# An antibody meets a DUF4402 domain, edit by edit

An arginine stands out on one strand of our target, a DUF4402 domain-containing protein: both chains of the starting antibody Fv reach it with acidic side chains. Nearby, the heavy-chain CDR-H3 loop pairs backbone to backbone with another target strand.

Target: MSIQFSSGLRDHLLISGSFKSALDGGVIRIYAGTMPATANADSSSLTVLCTISLDATGTGLTWGSTVTAGILSKNTAEVWRGLIANTGTATFFRFMAISDTGAASTTDKRVQGTIGLVGADLNFSNVNLVAGDYRVIGSLNVTLPMV

Starting antibody: VH: QVQLVQSGAEVKKPGSSVKVSCKASGGTLSNHEVSWVRQAPGQGLEWMGWIIATSGAANYAQKFQGRVIITADESSNTAYMELNSLKSEDTAVYYCAKELVKTLGGSEYYSYIGLGIWGQGTMVTVSS VL: DIVLTQTPLSLPVSLGDQASISCRSSQSRLGGNGYSNVHWYLQKPGQSPKLLIYKVSNRFSGVPDRFSGSGSGTDFTLKISRVEAEDLGVYFCSQLQEGDIITFGAGTKLELK

All structures and binding effects here are computed, not measured. Numbering runs sequentially along each chain, without an antibody scheme. Each mutant is compared with the parent, meaning the best design so far.

## Heavy-chain Tyr110→Arg

This CDR-H3 tyrosine hydrogen-bonds to target Arg81, pairs with the backbone of Tyr134, and rests against Tyr134 and Val136. With arginine in place, predicted binding is far weaker than the parent's. No reliable pose emerges, but losing the ring and bringing positive charge near Arg81 could both hurt.

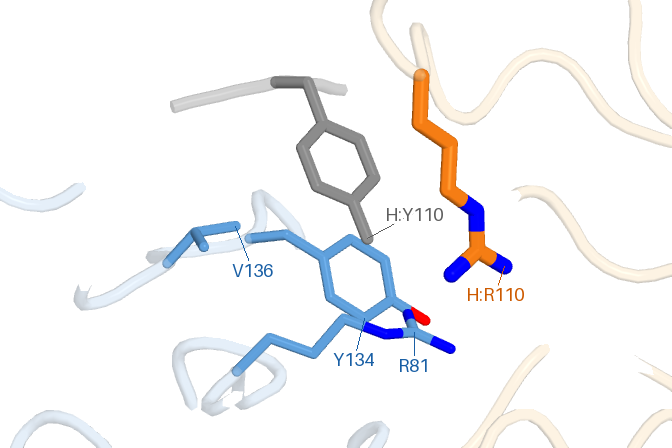
Heavy-chain Tyr110→Arg overlaid on the parent's pose, with the old side chain gray, the new orange, and target Arg81, Tyr134 and Val136 blue. Each close-up shows one of several predicted models, with close polar atoms joined by dashes; the description keeps to bonds found in a majority of the models.

## Heavy-chain Ser111→Thr

The neighboring serine hydrogen-bonds to target Asp133. Predicted affinity increases following the edit, and this mutant becomes the parent. Threonine keeps the bond, and its extra methyl group may steady the loop.

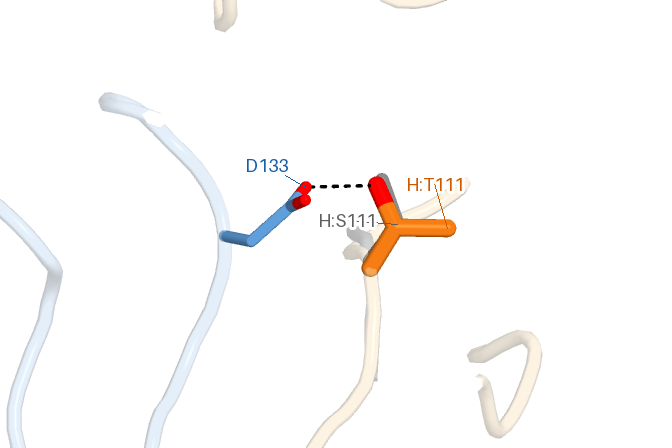
Heavy-chain Ser111→Thr beside target Asp133.

## Heavy-chain Glu108→Tyr

This CDR-H3 glutamate forms a salt bridge with target Arg135, hydrogen-bonds to Ser125 and pairs with the Val136 backbone. Swapping in tyrosine is expected to leave a far weaker binder. The pose is uncertain, though losing the charge opposite Arg135 is a plausible cause.

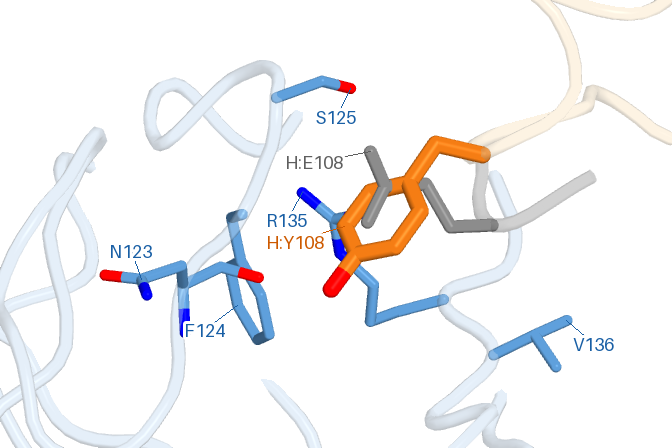
Heavy-chain Glu108→Tyr overlaid on the parent's pose, near target Ser125, Arg135 and Val136.

## Light-chain Asp100→Ile

In CDR-L3, Asp100 makes a salt bridge with target Arg81 and both touches and hydrogen-bonds to Tyr134. With isoleucine there, modelled binding is far weaker. It leans on target Thr57 instead, while heavy-chain Ala57 loses target Asp55 and light-chain Gly99 loses its backbone bond to Ala56. That wider disturbance may contribute to the drop.

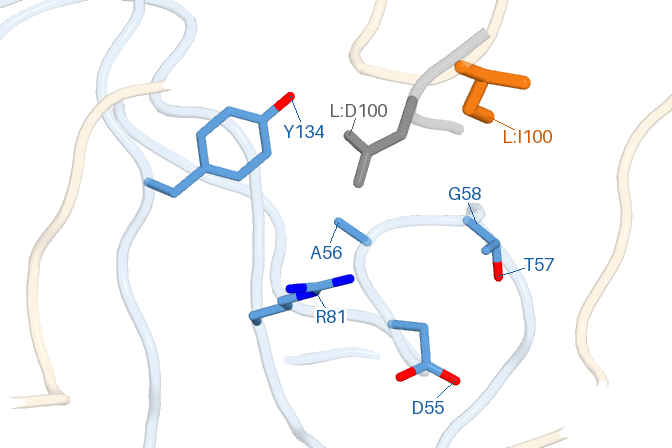
Light-chain Asp100→Ile with target Thr57, Arg81 and Tyr134.

## Light-chain Tyr35→Trp

This CDR-L1 tyrosine only grazes target Gly132. Computed affinity is roughly maintained after the edit, and the parent stays. Tryptophan reaches target Leu83, but heavy-chain Tyr112 loses contact with Tyr134, so gain and loss may cancel.

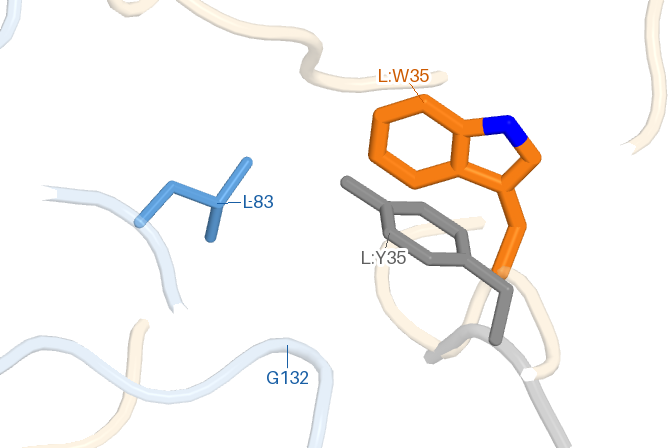
Light-chain Tyr35→Trp near target Leu83 and Gly132.

## Heavy-chain Thr111→Ile

The recently added threonine hydrogen-bonds to target Asp133. Swapping in isoleucine gives a weaker predicted binder. It still touches Asp133 but cannot donate a hydrogen bond, suggesting that a branched shape needs the hydroxyl to be useful here.

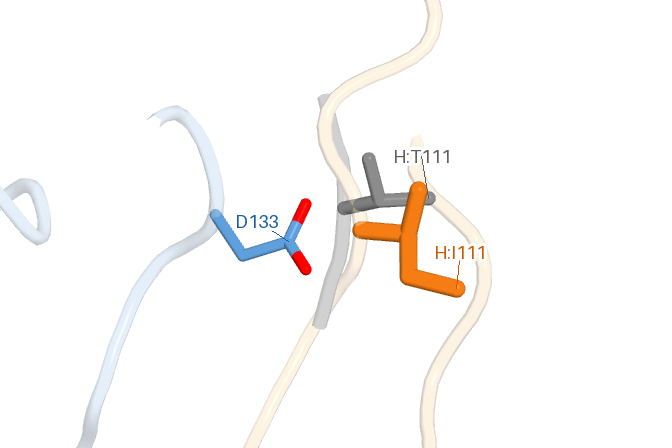
Heavy-chain Thr111→Ile beside target Asp133.

## Heavy-chain Ser55→Tyr

This CDR-H2 serine makes faint contact with target Asp55. With tyrosine in place, predicted binding is weaker. The ring settles against target Val79, an added contact that does not explain the decline.

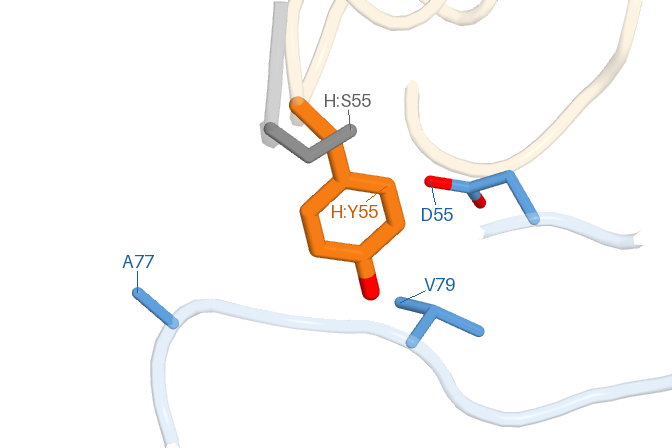
Heavy-chain Ser55→Tyr near target Asp55, Ala77 and Val79.

## Light-chain Asp100→Pro

This edit again replaces the aspartate that bonds to target Arg81 and Tyr134. Predicted affinity is about level with the parent's, so aspartate stays. Proline nestles against target Ala56 and Tyr134, though light-chain Gly99 loses its backbone bond. Light-chain Leu96 now reaches target Tyr134, and heavy-chain Tyr109 reaches Asn126. Packing around Tyr134, which isoleucine does not supply, may offset the lost salt bridge.

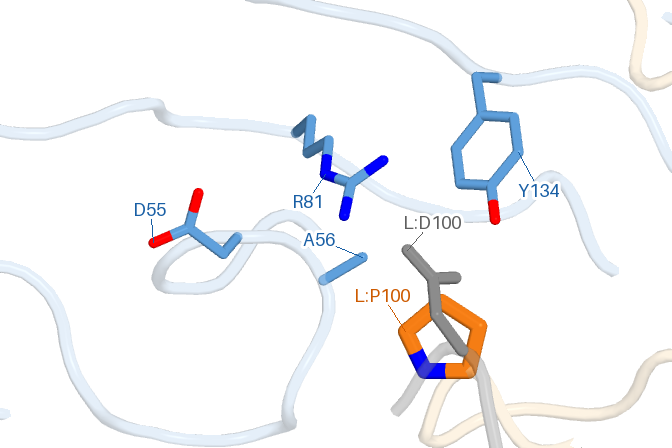
Light-chain Asp100→Pro with target Ala56, Arg81 and Tyr134.

## Light-chain Leu30→Tyr

In CDR-L1, Leu30 just brushes target Ala85. Swapping in tyrosine is expected to leave an equally good binder, and the parent is kept. The ring skims target Leu83, Ile84, Ala85, Ala131 and Gly132, apparently too lightly to matter.

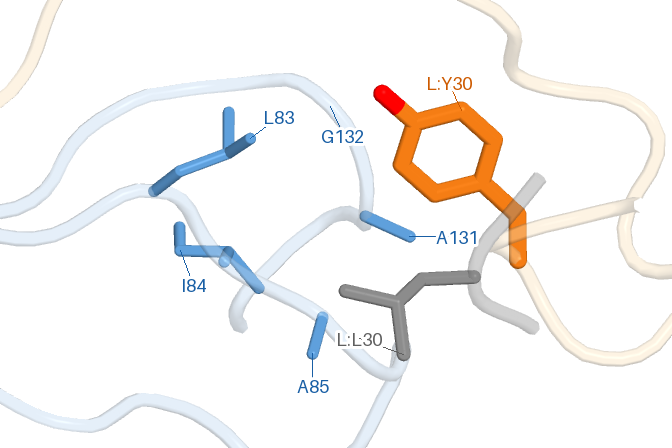
Light-chain Leu30→Tyr near target Leu83, Ala85 and Gly132.

## Heavy-chain Ile52→Ser and light-chain Leu30→Phe/Asn37→Val/Gly99→Ser

Heavy-chain Ile52, in CDR-H2, grazes target Asp55 and Arg81. Light-chain Leu30 brushes Ala85, while Asn37 and Gly99 hydrogen-bond to the target backbone at Gly132 and Ala56, respectively. With all four edits, modelled binding is far weaker.

Heavy-chain Ser52 and Ser55 bond to target Asp55, and light-chain Ser99 adds a bond to Thr57. However, light-chain Phe30 finds no steady partner, and neither Val37 nor Lys55 on that chain bonds to target Gly132. Releasing Gly132 may be costly, but no edit can be singled out.

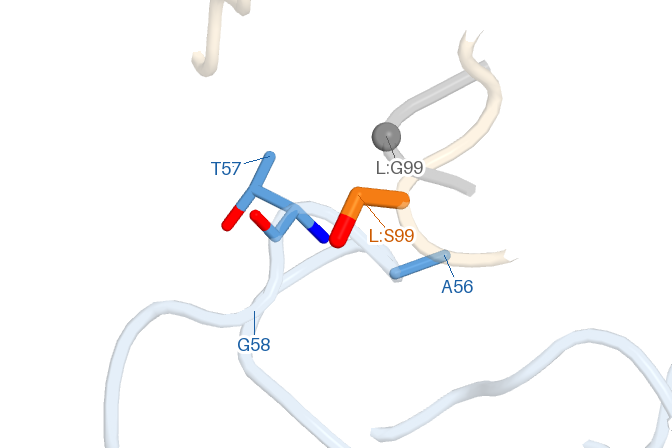
Light-chain Gly99→Ser beside target Ala56, Thr57 and Gly58.

## Heavy-chain Ala57→His/Tyr109→Thr and light-chain Gly99→Phe/Asp100→Pro

Heavy-chain Ala57 touches target Asp55. In CDR-H3, Tyr109 lies against target Ile84, Asp133 and Tyr134, bonding to Asp133 and the Val130 backbone. The light-chain pair holds target Ala56, Arg81 and Tyr134. Predicted affinity falls sharply after these edits.

Heavy-chain His57 bonds to target Asp55 and Thr109 to Arg135, but the tyrosine's reach to Ile84 and Val130 is gone. Light-chain Phe99 meets target Thr57 and Gly58, Pro100 makes only glancing contacts, and the bonds to target Ala56 and Gly132 vanish. These losses probably outweigh the gains, though individual effects are unresolved.

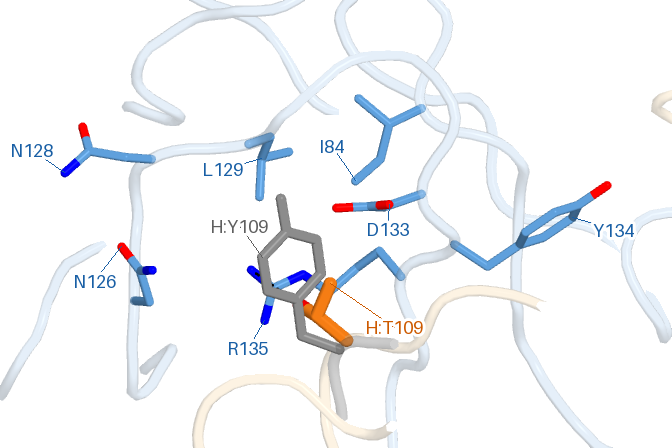
Heavy-chain Tyr109→Thr among target Ile84, Asp133, Tyr134 and Arg135.

## Heavy-chain Glu108→Ser

The parent's glutamate engages target Ser125, Arg135 and Val136. Swapping in serine leaves a far weaker predicted binder, with no dependable pose. Since a small residue also fares badly, bulk alone is unlikely to explain the tyrosine result.

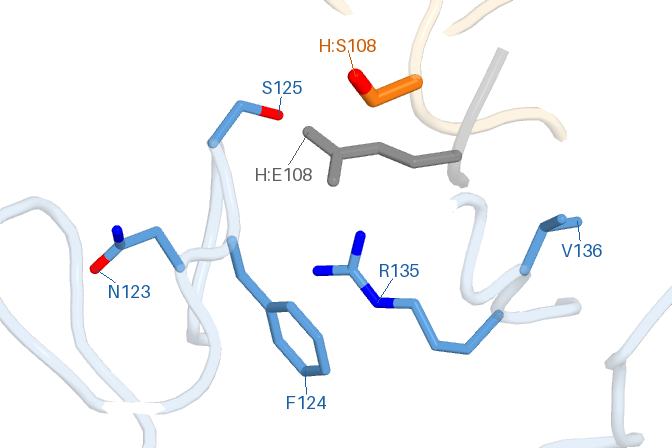
Heavy-chain Glu108→Ser overlaid on the parent's pose, near target Ser125, Arg135 and Val136.

## Heavy-chain Glu108→Phe

The same glutamate, partner to target Arg135, now becomes phenylalanine. With this edit, computed binding is far weaker, and the pose is again unsettled. All three replacements remove the negative charge, the simplest shared explanation.

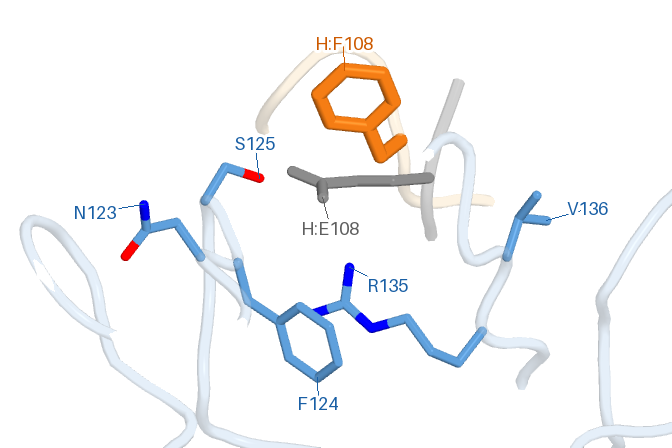
Heavy-chain Glu108→Phe overlaid on the parent's pose, near target Ser125, Arg135 and Val136.

## Heavy-chain Tyr110→Phe and light-chain Leu30→Arg/Gly31→Ser/Tyr35→Trp

Heavy-chain Tyr110 bonds to target Arg81, while the three CDR-L1 residues skim Ala85, Asn86 and Gly132. Predicted affinity decreases steeply. Phenylalanine keeps the backbone pairing and ring contacts but loses the Arg81 bond. Light-chain Ser31 makes a backbone hydrogen bond to target Asn86, which Arg30 grazes. Light-chain Trp35 has no lasting contact, and Lys55 lets go of target Gly132. This mutant alone cannot separate the causes.

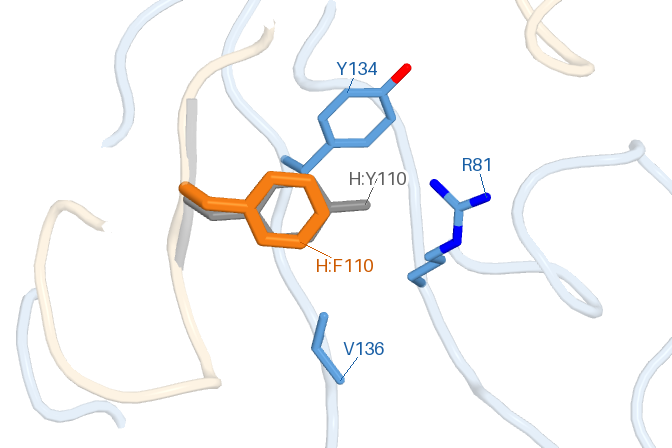
Heavy-chain Tyr110→Phe in the combined mutant, with target Arg81, Tyr134 and Val136.

## Heavy-chain Tyr110→Phe

On its own, this edit removes just the hydroxyl that bonds to target Arg81. The swap is expected to leave a far weaker binder. Contacts with target Tyr134 and Val136 survive, and heavy-chain Tyr109 even gains one with Asn126. That points to the hydroxyl, whose loss could also account for the previous result.

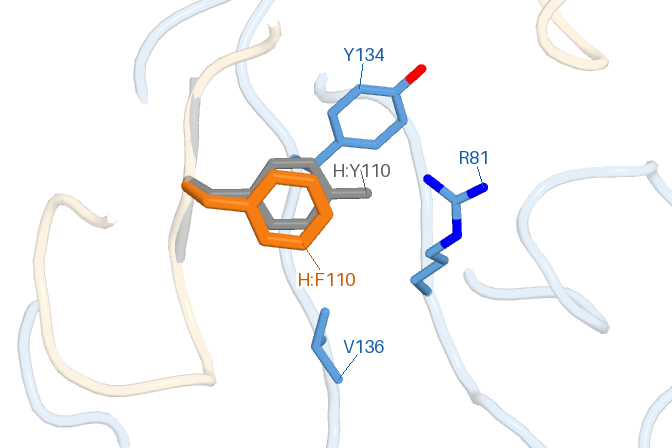
Heavy-chain Tyr110→Phe alone, with target Arg81, Tyr134 and Val136.

## Heavy-chain Gly106→Ser

This CDR-H3 glycine has no persistent contact with the target. With serine in place, predicted binding is stronger, making this mutant the parent. Serine hydrogen-bonds to target Ser125, and heavy-chain Leu104 meets Asp133. Heavy-chain Tyr109 trades its bond to target Asp133 for one to the Asn128 backbone and touches Asn126. The serine probably gives the loop an extra anchor.

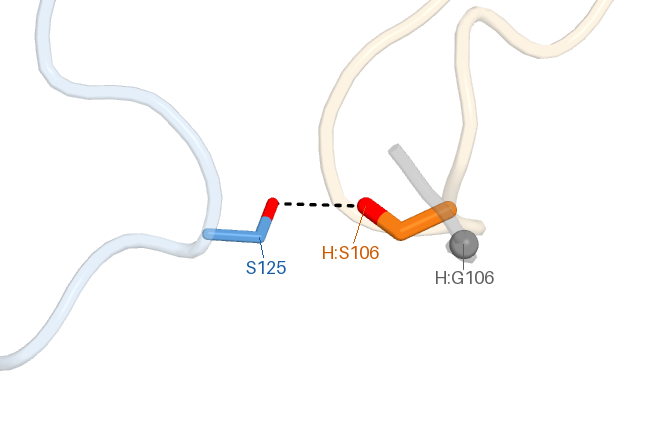
Heavy-chain Gly106→Ser beside target Ser125.

## Heavy-chain Ser30→Gly/Ser55→Thr/Ser107→Pro and light-chain Tyr35→Gly

Heavy-chain Ser30, in CDR-H1, has no steady partner, while Ser55 and Ser107 graze target Asp55 and Val136, respectively. Light-chain Tyr35 brushes target Ala131. Computed affinity increases, and all four edits are kept.

The new residues touch the target lightly at most. Elsewhere, heavy-chain Tyr112 gains a bond to target Arg81, and heavy-chain Tyr109 regains its Asp133 bond and meets Leu129 while leaving Asn126 and Asn128. Heavy-chain Leu104 also loses its contact. The benefit may be indirect, perhaps through loop shape, and cannot be assigned to one edit.

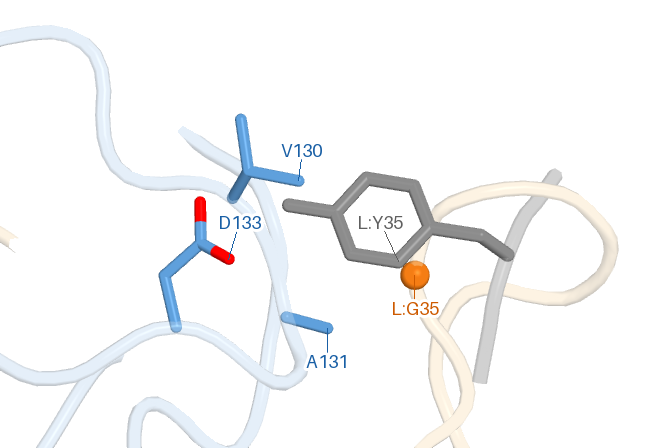
Light-chain Tyr35→Gly near target Val130, Ala131 and Asp133.

## What this target wants

The best design carries heavy-chain Ser30→Gly/Ser55→Thr/Gly106→Ser/Ser107→Pro/Ser111→Thr and light-chain Tyr35→Gly. It is predicted to bind far better than the start, with a confidently modelled interface.

Final antibody: VH: QVQLVQSGAEVKKPGSSVKVSCKASGGTLGNHEVSWVRQAPGQGLEWMGWIIATTGAANYAQKFQGRVIITADESSNTAYMELNSLKSEDTAVYYCAKELVKTLGSPEYYTYIGLGIWGQGTMVTVSS VL: DIVLTQTPLSLPVSLGDQASISCRSSQSRLGGNGGSNVHWYLQKPGQSPKLLIYKVSNRFSGVPDRFSGSGSGTDFTLKISRVEAEDLGVYFCSQLQEGDIITFGAGTKLELK

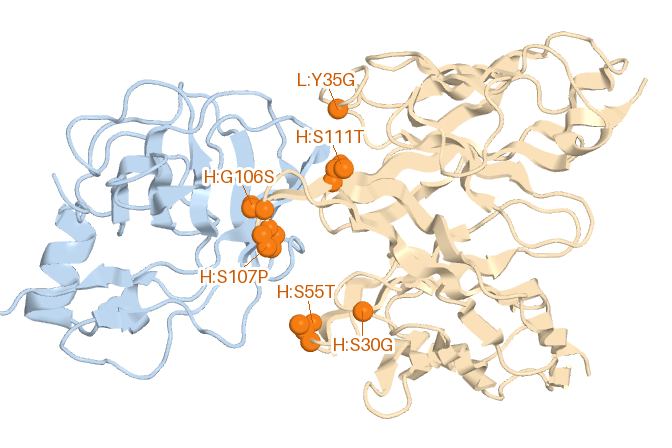
The final complex, with the target pale blue, the antibody pale orange and side chains that differ from the start as orange spheres.

The predictions favor a CDR-H3 that pairs with the target backbone at Tyr134 and Val136 and matches the surrounding polar groups. On the heavy chain, that means glutamate at 108, tyrosine at 110 to bond with target Arg81, and small hydroxyl-bearing residues at 106 and 111 for target Ser125 and Asp133. Glu108's salt bridge is absent from the final model, so its charge may not be the whole story. Heavy-chain Tyr109 and Tyr112 add aromatic contacts and hydrogen bonds, though neither is edited alone.

Around that loop, heavy-chain Glu33 and light-chain Asp100 pair with target Arg81, with proline tolerated at light-chain 100. Light-chain Asn37 holds target Gly132, and light-chain Lys55 pairs with Asp133.

The predictions argue against replacing heavy-chain Glu108 or removing the hydroxyls at heavy-chain 110 and 111, and against isoleucine at light-chain 100. Larger aromatics at the rim bring no predicted gain at light-chain 30 or 35, and a loss at heavy-chain 55. Here, the models favor well-placed polar groups over added bulk.